# An antibody Fv against an S1 motif protein

The surface covered by this Fv, on an S1 motif domain-containing protein from Actinomycetes, consisted mostly of strands and their adjoining loops. It combined a hydrophobic patch of leucine, phenylalanine, valine and proline with several arginines.

Target sequence: MSENSSWPQFVAAHAEGGVLDGVVARVLPFGAFVEVAPGIHGLLVTGAAEVPEAGTRLPVRIERIDVERRRFSLVKA

Starting Fv: VH: QVQLQESGPGLVKPSQTLSLTCSFSGFSIDGEGDIEGWIRQPSGKGLEWLAHIFNGVVEFYNPSLKSRLTISKDTSKNQVSLKITSVTAADTAVYFCAHMSLDPNLKTYWGQGTLVTVSS VL: DIQMTQSTSSLSASVGDRVTITCRASQSISSYLNWYQQKPGKAVKLLIYYASNLHSGVPSRFSGSGSGTDYTLTISSLQQEDFATYFCQQYYSPQWTFGQGTKLEIK

All structures and effects on binding here were computed predictions, not measurements. Numbering is sequential along each chain. Antibody residues carry VH or VL, and unlabelled residues belong to the target.

At the start, CDR-H2 lay across Leu28, Phe30, Phe33, Leu43 and Val45 and reached Arg64 and Arg71. CDR-H1 hydrogen-bonded to His41 and Arg71, CDR-H3 met Leu28, and VL covered Pro29, Phe30 and Ala48.

## Round 1: VH F60W

When it came to VH F60W, predicted binding got worse. VH Phe60 had rested against Val45, and with tryptophan the complex could not be placed reliably. The larger ring may not have fitted. The starting design remained the running best.

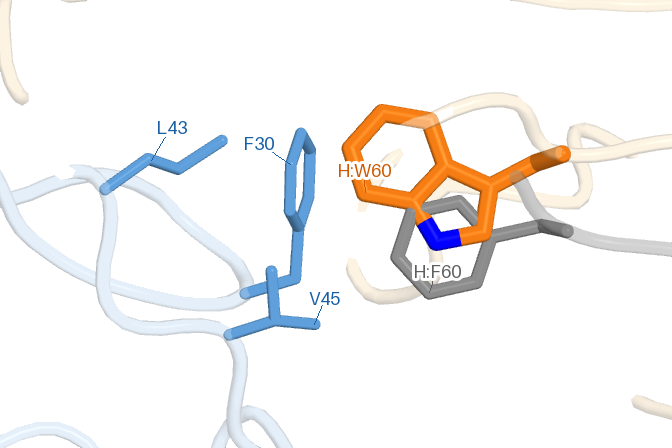
VH F60W near Phe30, Leu43 and Val45, with the old side chain gray, the new one orange and target residues blue. The close-ups each come from a single predicted structure, whose polar contacts are dashed; some don't hold up in repeat predictions, and the text doesn't count them.

## Round 2: VH V57I

The binding outlook for VH V57I was likely positive, and the change was kept. This CDR-H2 position retained its backbone hydrogen bond to Arg64 and its contacts with Arg71 and Phe72, while trading Ser73 for packing against Arg64. The extra methyl group probably filled the space beside that arginine better.

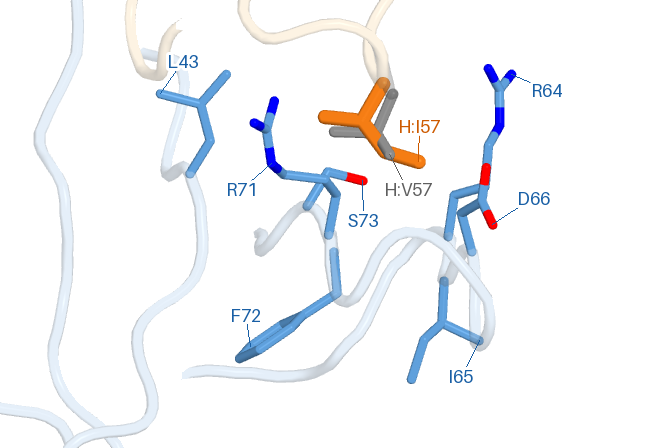
VH V57I among Arg64, Arg71, Phe72 and Ser73.

## Round 3: VH F54Y

After VH F54Y, the Fv showed a predicted loss in affinity relative to the running best. VH Phe54 had nestled among Leu28, Phe30 and Leu43. Tyrosine held only Phe30, and VH Leu102 also left Pro29. A hydroxyl is costly to bury without a partner, which may explain the poor fit in this hydrophobic patch.

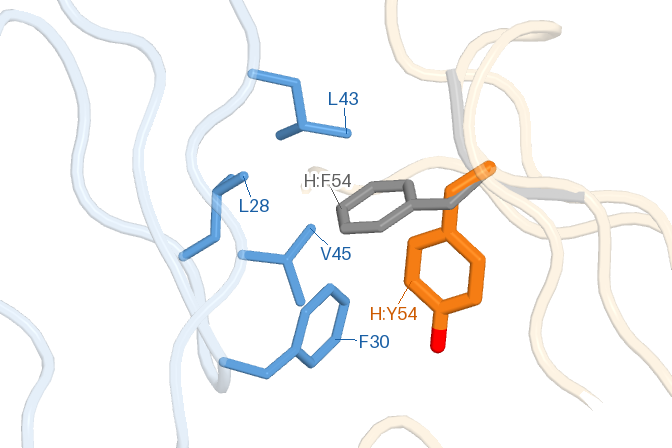
VH F54Y beside Leu28, Phe30, Leu43 and Val45.

## Round 4: VH D103G + VH T108S

With VH D103G + VH T108S, modelled binding got better, and both CDR-H3 changes were carried forward. VH Asp103 had formed a salt bridge with Arg26, which glycine only grazed. VH position 108 made no lasting target contact either way. These contacts did not explain the gain, and neither change could be credited alone.

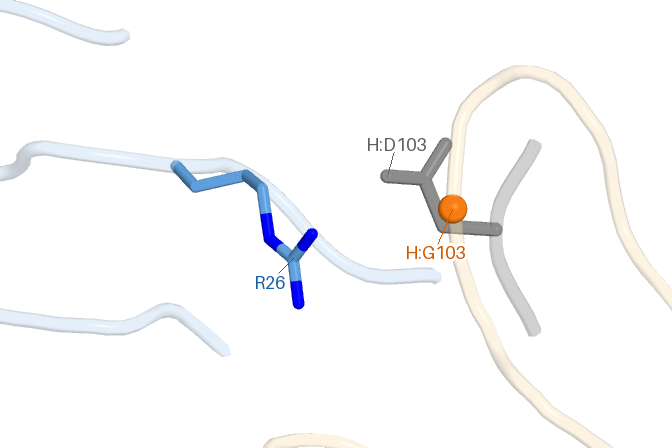
VH D103G next to Arg26.

## Round 5: VH G33A + VH N105P

For VH G33A + VH N105P, the predicted effect on binding was positive, giving a new running best. In CDR-H1, alanine settled against Phe33, which glycine had hardly reached. VH Asn55, VH Ile57 and VH Val58 all gained contact with Leu43, although VH Asn55 lost Phe33 and a hydrogen bond to Arg71. VH Pro105, like the asparagine before it, had no persistent target contact but may have stiffened CDR-H3. Either change could have driven the gain.

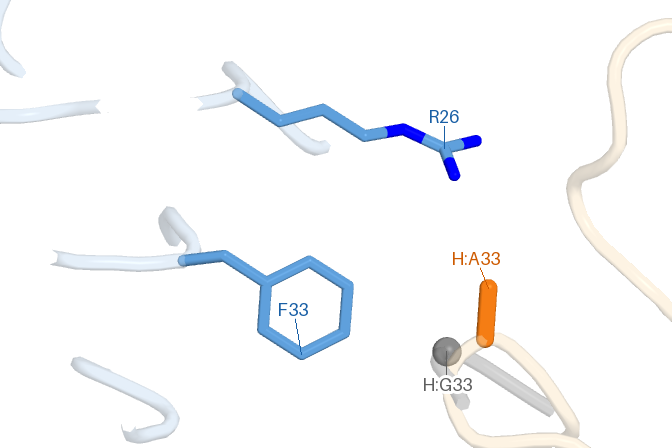
VH G33A with Arg26 and Phe33.

## Round 6: VH G103R + VL S93M

After VH G103R + VL S93M, computed affinity fell. In the running best, VH Gly103 now made a backbone hydrogen bond to Arg26. Arginine lost that bond, and VH Ile57 and VH Val58 came off Leu43. VL Met93 merely brushed Phe30, as serine had. The contacts pointed toward the VH change, though it was not isolated.

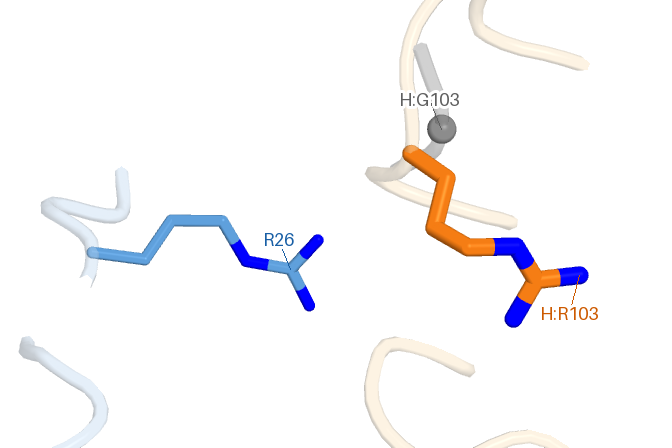
VH G103R next to Arg26.

## Round 7: VL S93Y

With VL S93Y, predicted binding stayed where it was. This CDR-L3 serine had skimmed Phe30, whereas tyrosine leaned on Ala48. The added contact with a small loop residue apparently offered little, and serine was retained.

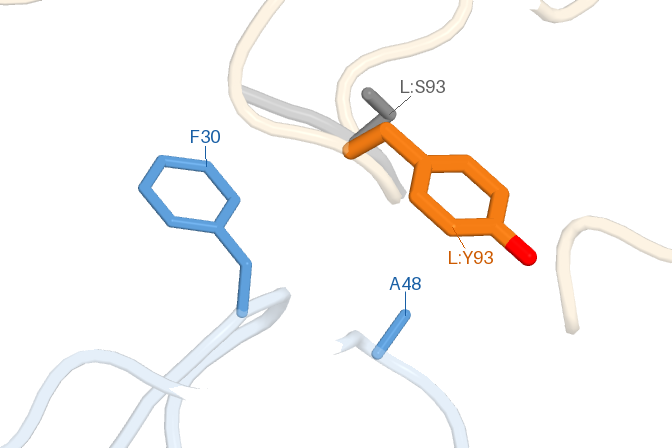
VL S93Y near Phe30 and Ala48.

## Round 8: VH N55R + VL S93D

The modelled binding outlook for VH N55R + VL S93D was negative. VH Arg55 kept the asparagine's Leu43 contact and backbone hydrogen bond to Arg71 and added packing against Phe33 and Arg71, but it put a positive charge close to Arg71. CDR-H1 gained a salt bridge and a backbone hydrogen bond to Arg71, while VH Glu32 lost its bond to His41 and VH Ile57 left Leu43. Repulsion may have outweighed the gains, although VL Asp93, still only skimming Phe30, could have contributed.

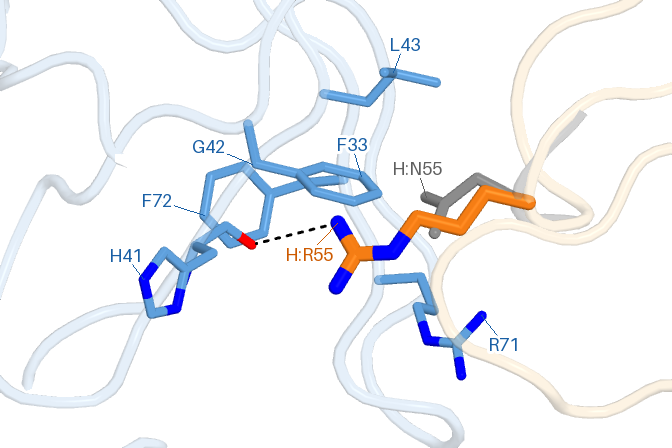
VH N55R among Phe33, His41, Leu43 and Arg71.

## Round 9: VH A33G + VH F54L

After VH A33G + VH F54L, the Fv showed a loss in predicted affinity. Glycine drew back from Phe33, and leucine held Phe30 and Leu43 but missed Leu28. VH Glu32 and VH Asn55 picked up Phe33, yet VH Asn55 and VH Ile57 left Leu43, and VH Leu102 left Pro29. Both changes removed hydrophobic bulk, so either may have loosened the fit.

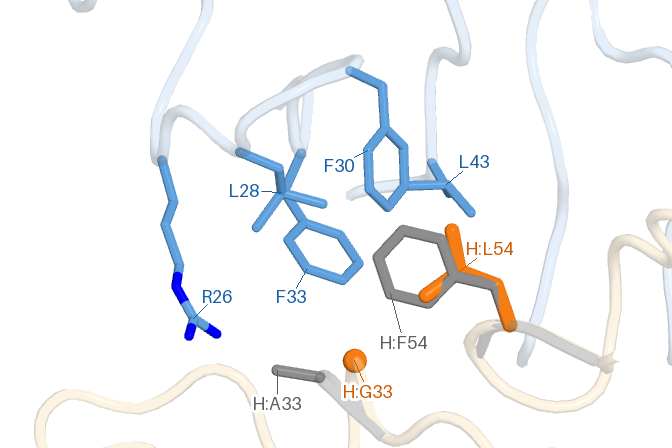
VH A33G + VH F54L with Leu28, Phe30, Phe33 and Leu43.

## Round 10: VH I57V + VH P104R

When it came to VH I57V + VH P104R, computed binding got worse. Valine kept the backbone bond to Arg64 but gave up packing against Leu43, Arg64 and Ser73. VH Arg104 lost the proline's faint contact with Arg26, and the backbone bond to Arg26 passed from VH Gly103 to VH Leu102. Thinner packing and a shifted CDR-H3 were both plausible causes.

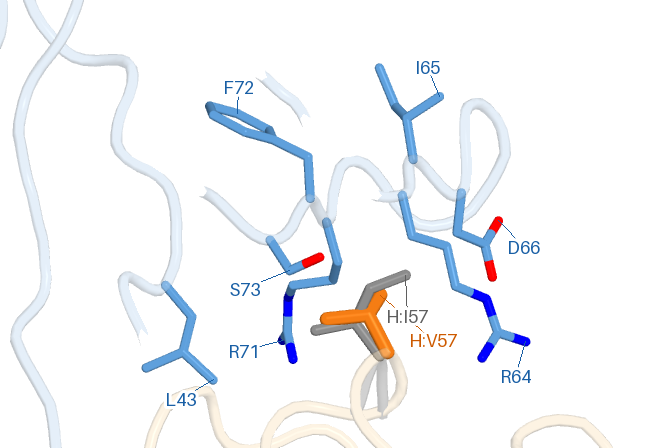
VH I57V among Leu43, Arg64, Arg71, Phe72 and Ser73.

## Round 11: VH N55W

For VH N55W, the predicted binding outlook was neutral. Tryptophan preserved the Leu43 contact and the backbone bond to Arg71, and spread over Phe33, His41, Gly42 and Arg71. VH Asp30 gained a salt bridge to Arg71, but VH Lys73 brought a like charge near it, perhaps offsetting the gains. There was evidently room for a large ring but no net reward, so asparagine stayed.

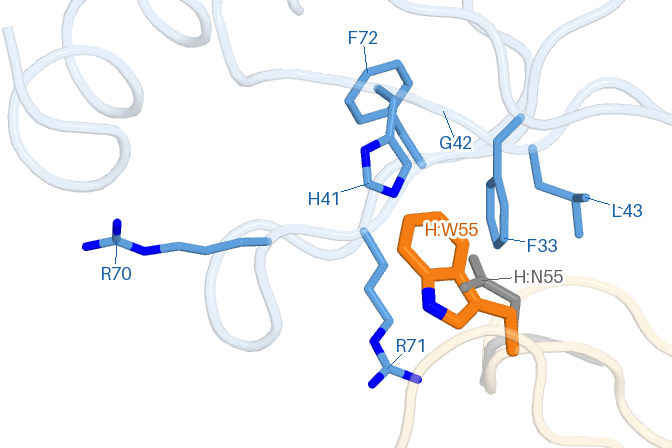
VH N55W beside Phe33, His41, Gly42, Leu43 and Arg71.

## Round 12: VH D30Q + VL Y92D

After VH D30Q + VL Y92D, modelled affinity was on a par with the running best, and neither change was kept. VH Gln30 preserved the hydrogen bond to Arg71, a backbone interaction. VL Tyr92 had rested on Ala48, whereas aspartate only brushed Ala48 and Phe30. As in round 7, contact with Ala48 seemed to matter little.

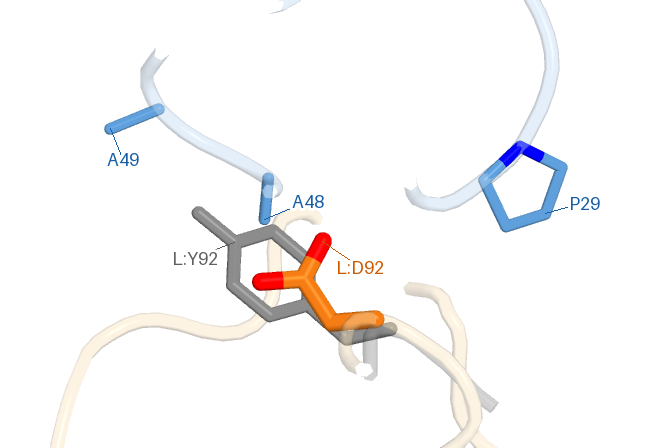
VL Y92D near Pro29, Ala48 and Ala49.

## Round 13: VH N55Q

With VH N55Q, predicted binding weakened. Glutamine lay against Phe33 and Arg71 but surrendered the Leu43 contact and the backbone bond to Arg71, while VH Ile57 lost Leu43, Arg71 and Ser73. Tryptophan had preserved all of these, so the trouble was probably local geometry more than size.

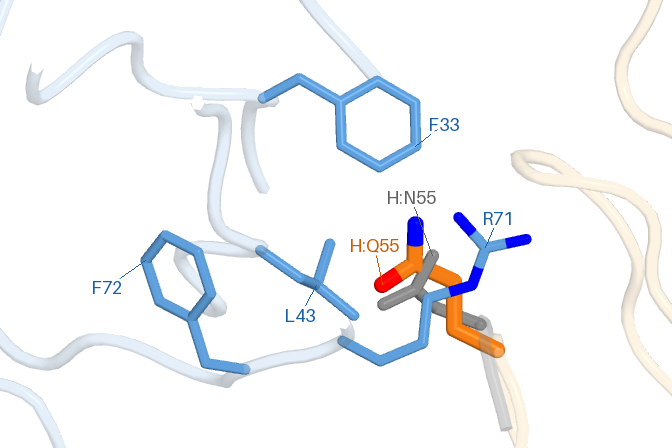
VH N55Q among Phe33, Leu43, Arg71 and Phe72.

## Round 14: VH G103Q + VL Y32L

The computed outlook for binding with VH G103Q + VL Y32L was negative. Glutamine lost the backbone bond to Arg26, and VH Ile57 and VH Val58 again left Leu43. In CDR-L1, leucine still met Pro29, as tyrosine had. The resemblance to round 6 suggested that glycine allowed a useful loop shape, although both replacements came paired with a VL change.

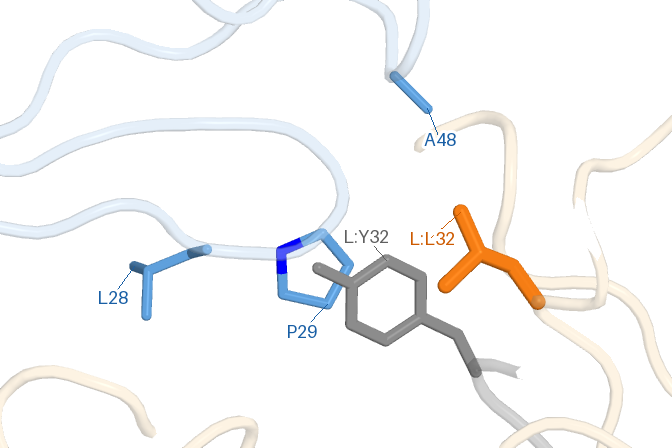
VL Y32L near Leu28, Pro29 and Ala48.

## Round 15: VL P94L

After VL P94L, expected affinity dropped below that of the running best. Leucine kept the proline's contact with Phe30 and added Val45, but VH Phe60 lost Phe30, and VH Ile57 lost Leu43 and Ser73. The longer side chain may have crowded CDR-H2, or CDR-L3 may have needed the rigidity of proline.

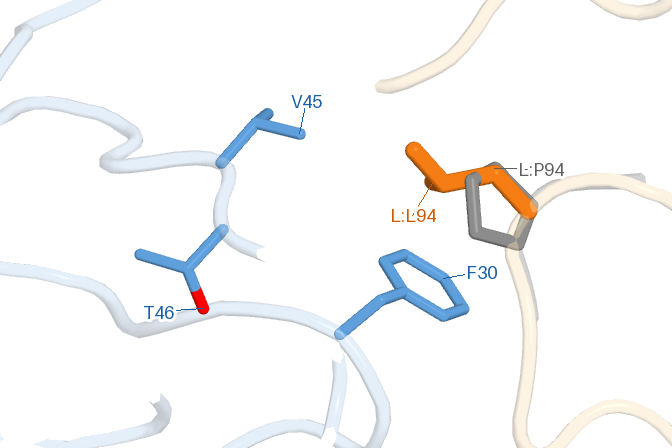
VL P94L beside Phe30, Val45 and Thr46.

## Round 16: VH L102Y

When it came to VH L102Y, modelled binding got worse. Leucine had sat against Pro29, and tyrosine reached Leu28 and Phe30 as well, while VH Ile57 slipped off Leu43. Broader coverage by CDR-H3 may have come at the expense of how CDR-H2 was seated.

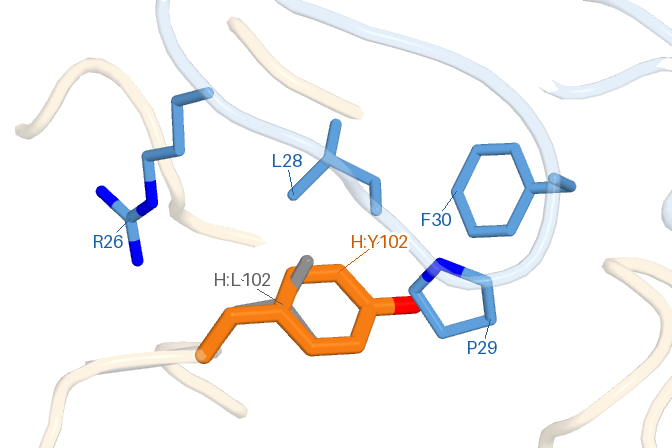
VH L102Y with Arg26, Leu28, Pro29 and Phe30.

## Round 17: VH I57R

The predicted binding outlook for VH I57R was strongly negative. Isoleucine had fitted among Leu43, Arg64, Arg71, Phe72 and Ser73, and with arginine no trustworthy arrangement of the complex emerged. A long, positive side chain was presumably ill suited to a snug site flanked by arginines.

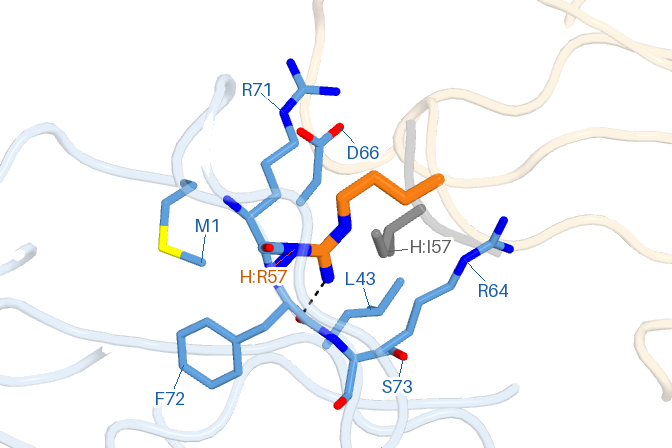
VH I57R among Leu43, Arg64, Asp66 and Arg71.

## Round 18: VH I57V + VH F60H

After VH I57V + VH F60H, computed affinity roughly matched the running best, which was left unchanged. Valine kept the backbone bond to Arg64 but lost packing against Leu43 and Arg64, and histidine only grazed Phe30 and Val45, where phenylalanine had rested. Leu28 passed from VH Phe54 to VH Leu102, and VH Asn55 lost its bond to Arg71. The contacts did not explain why these losses were tolerated.

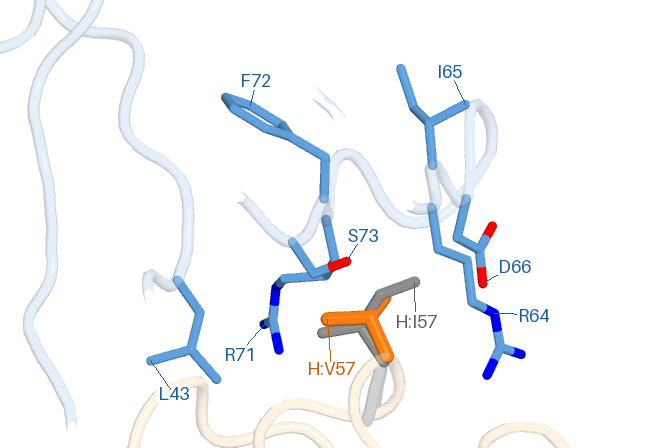
VH I57V with Leu43, Arg64, Arg71, Phe72 and Ser73.

## The best design and what the target wanted

The best design came from round 5 and carried VH G33A + VH V57I + VH D103G + VH N105P + VH T108S. Its predicted binding was far better than that of the start.

Final Fv: VH: QVQLQESGPGLVKPSQTLSLTCSFSGFSIDGEADIEGWIRQPSGKGLEWLAHIFNGIVEFYNPSLKSRLTISKDTSKNQVSLKITSVTAADTAVYFCAHMSLGPPLKSYWGQGTLVTVSS VL: DIQMTQSTSSLSASVGDRVTITCRASQSISSYLNWYQQKPGKAVKLLIYYASNLHSGVPSRFSGSGSGTDYTLTISSLQQEDFATYFCQQYYSPQWTFGQGTKLEIK

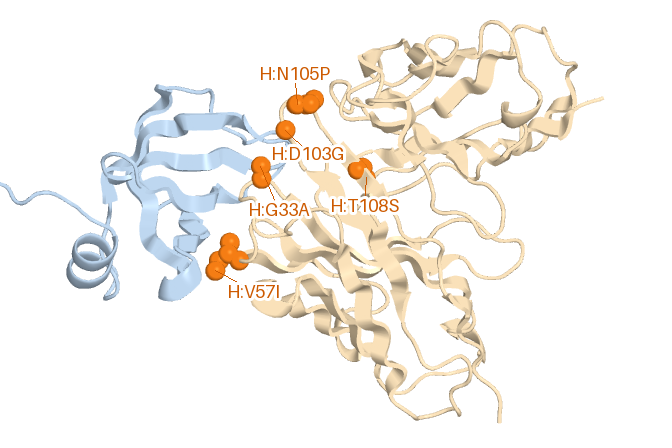
The whole final complex, with the target pale blue, the Fv pale orange and side chains that differ from the start as orange spheres.

The predictions favored a hydrophobic CDR-H2, with VH Phe54 against Leu28, Phe30 and Leu43, and a branched aliphatic residue at VH position 57. Isoleucine beat valine there when changed alone, although valine was tolerated alongside VH His60. VH Val58, VH Phe60, VH Leu102 and VL Pro94 added to the hydrophobic cover. VH Ala33 against Phe33 and VH Gly103 beside Arg26 also appeared favorable, on the evidence of paired changes only.

Around this core, the best design held Arg26, Arg64 and Arg71 through backbone hydrogen bonds, with VH Glu59 salt-bridged to Arg64 and VH Glu32 bonded to His41. VH position 55 accepted asparagine or tryptophan, both uncharged and both preserving the bond to Arg71.

The predictions argued against arginine at VH position 57 above all, and also against VH Tyr54, VH Gln55, VH Trp60, VH Tyr102 and VL Leu94. Extra contact around Ala48 brought no evident benefit, and larger side chains that added contacts often fared worse when CDR-H2 lost part of its hold on Leu43.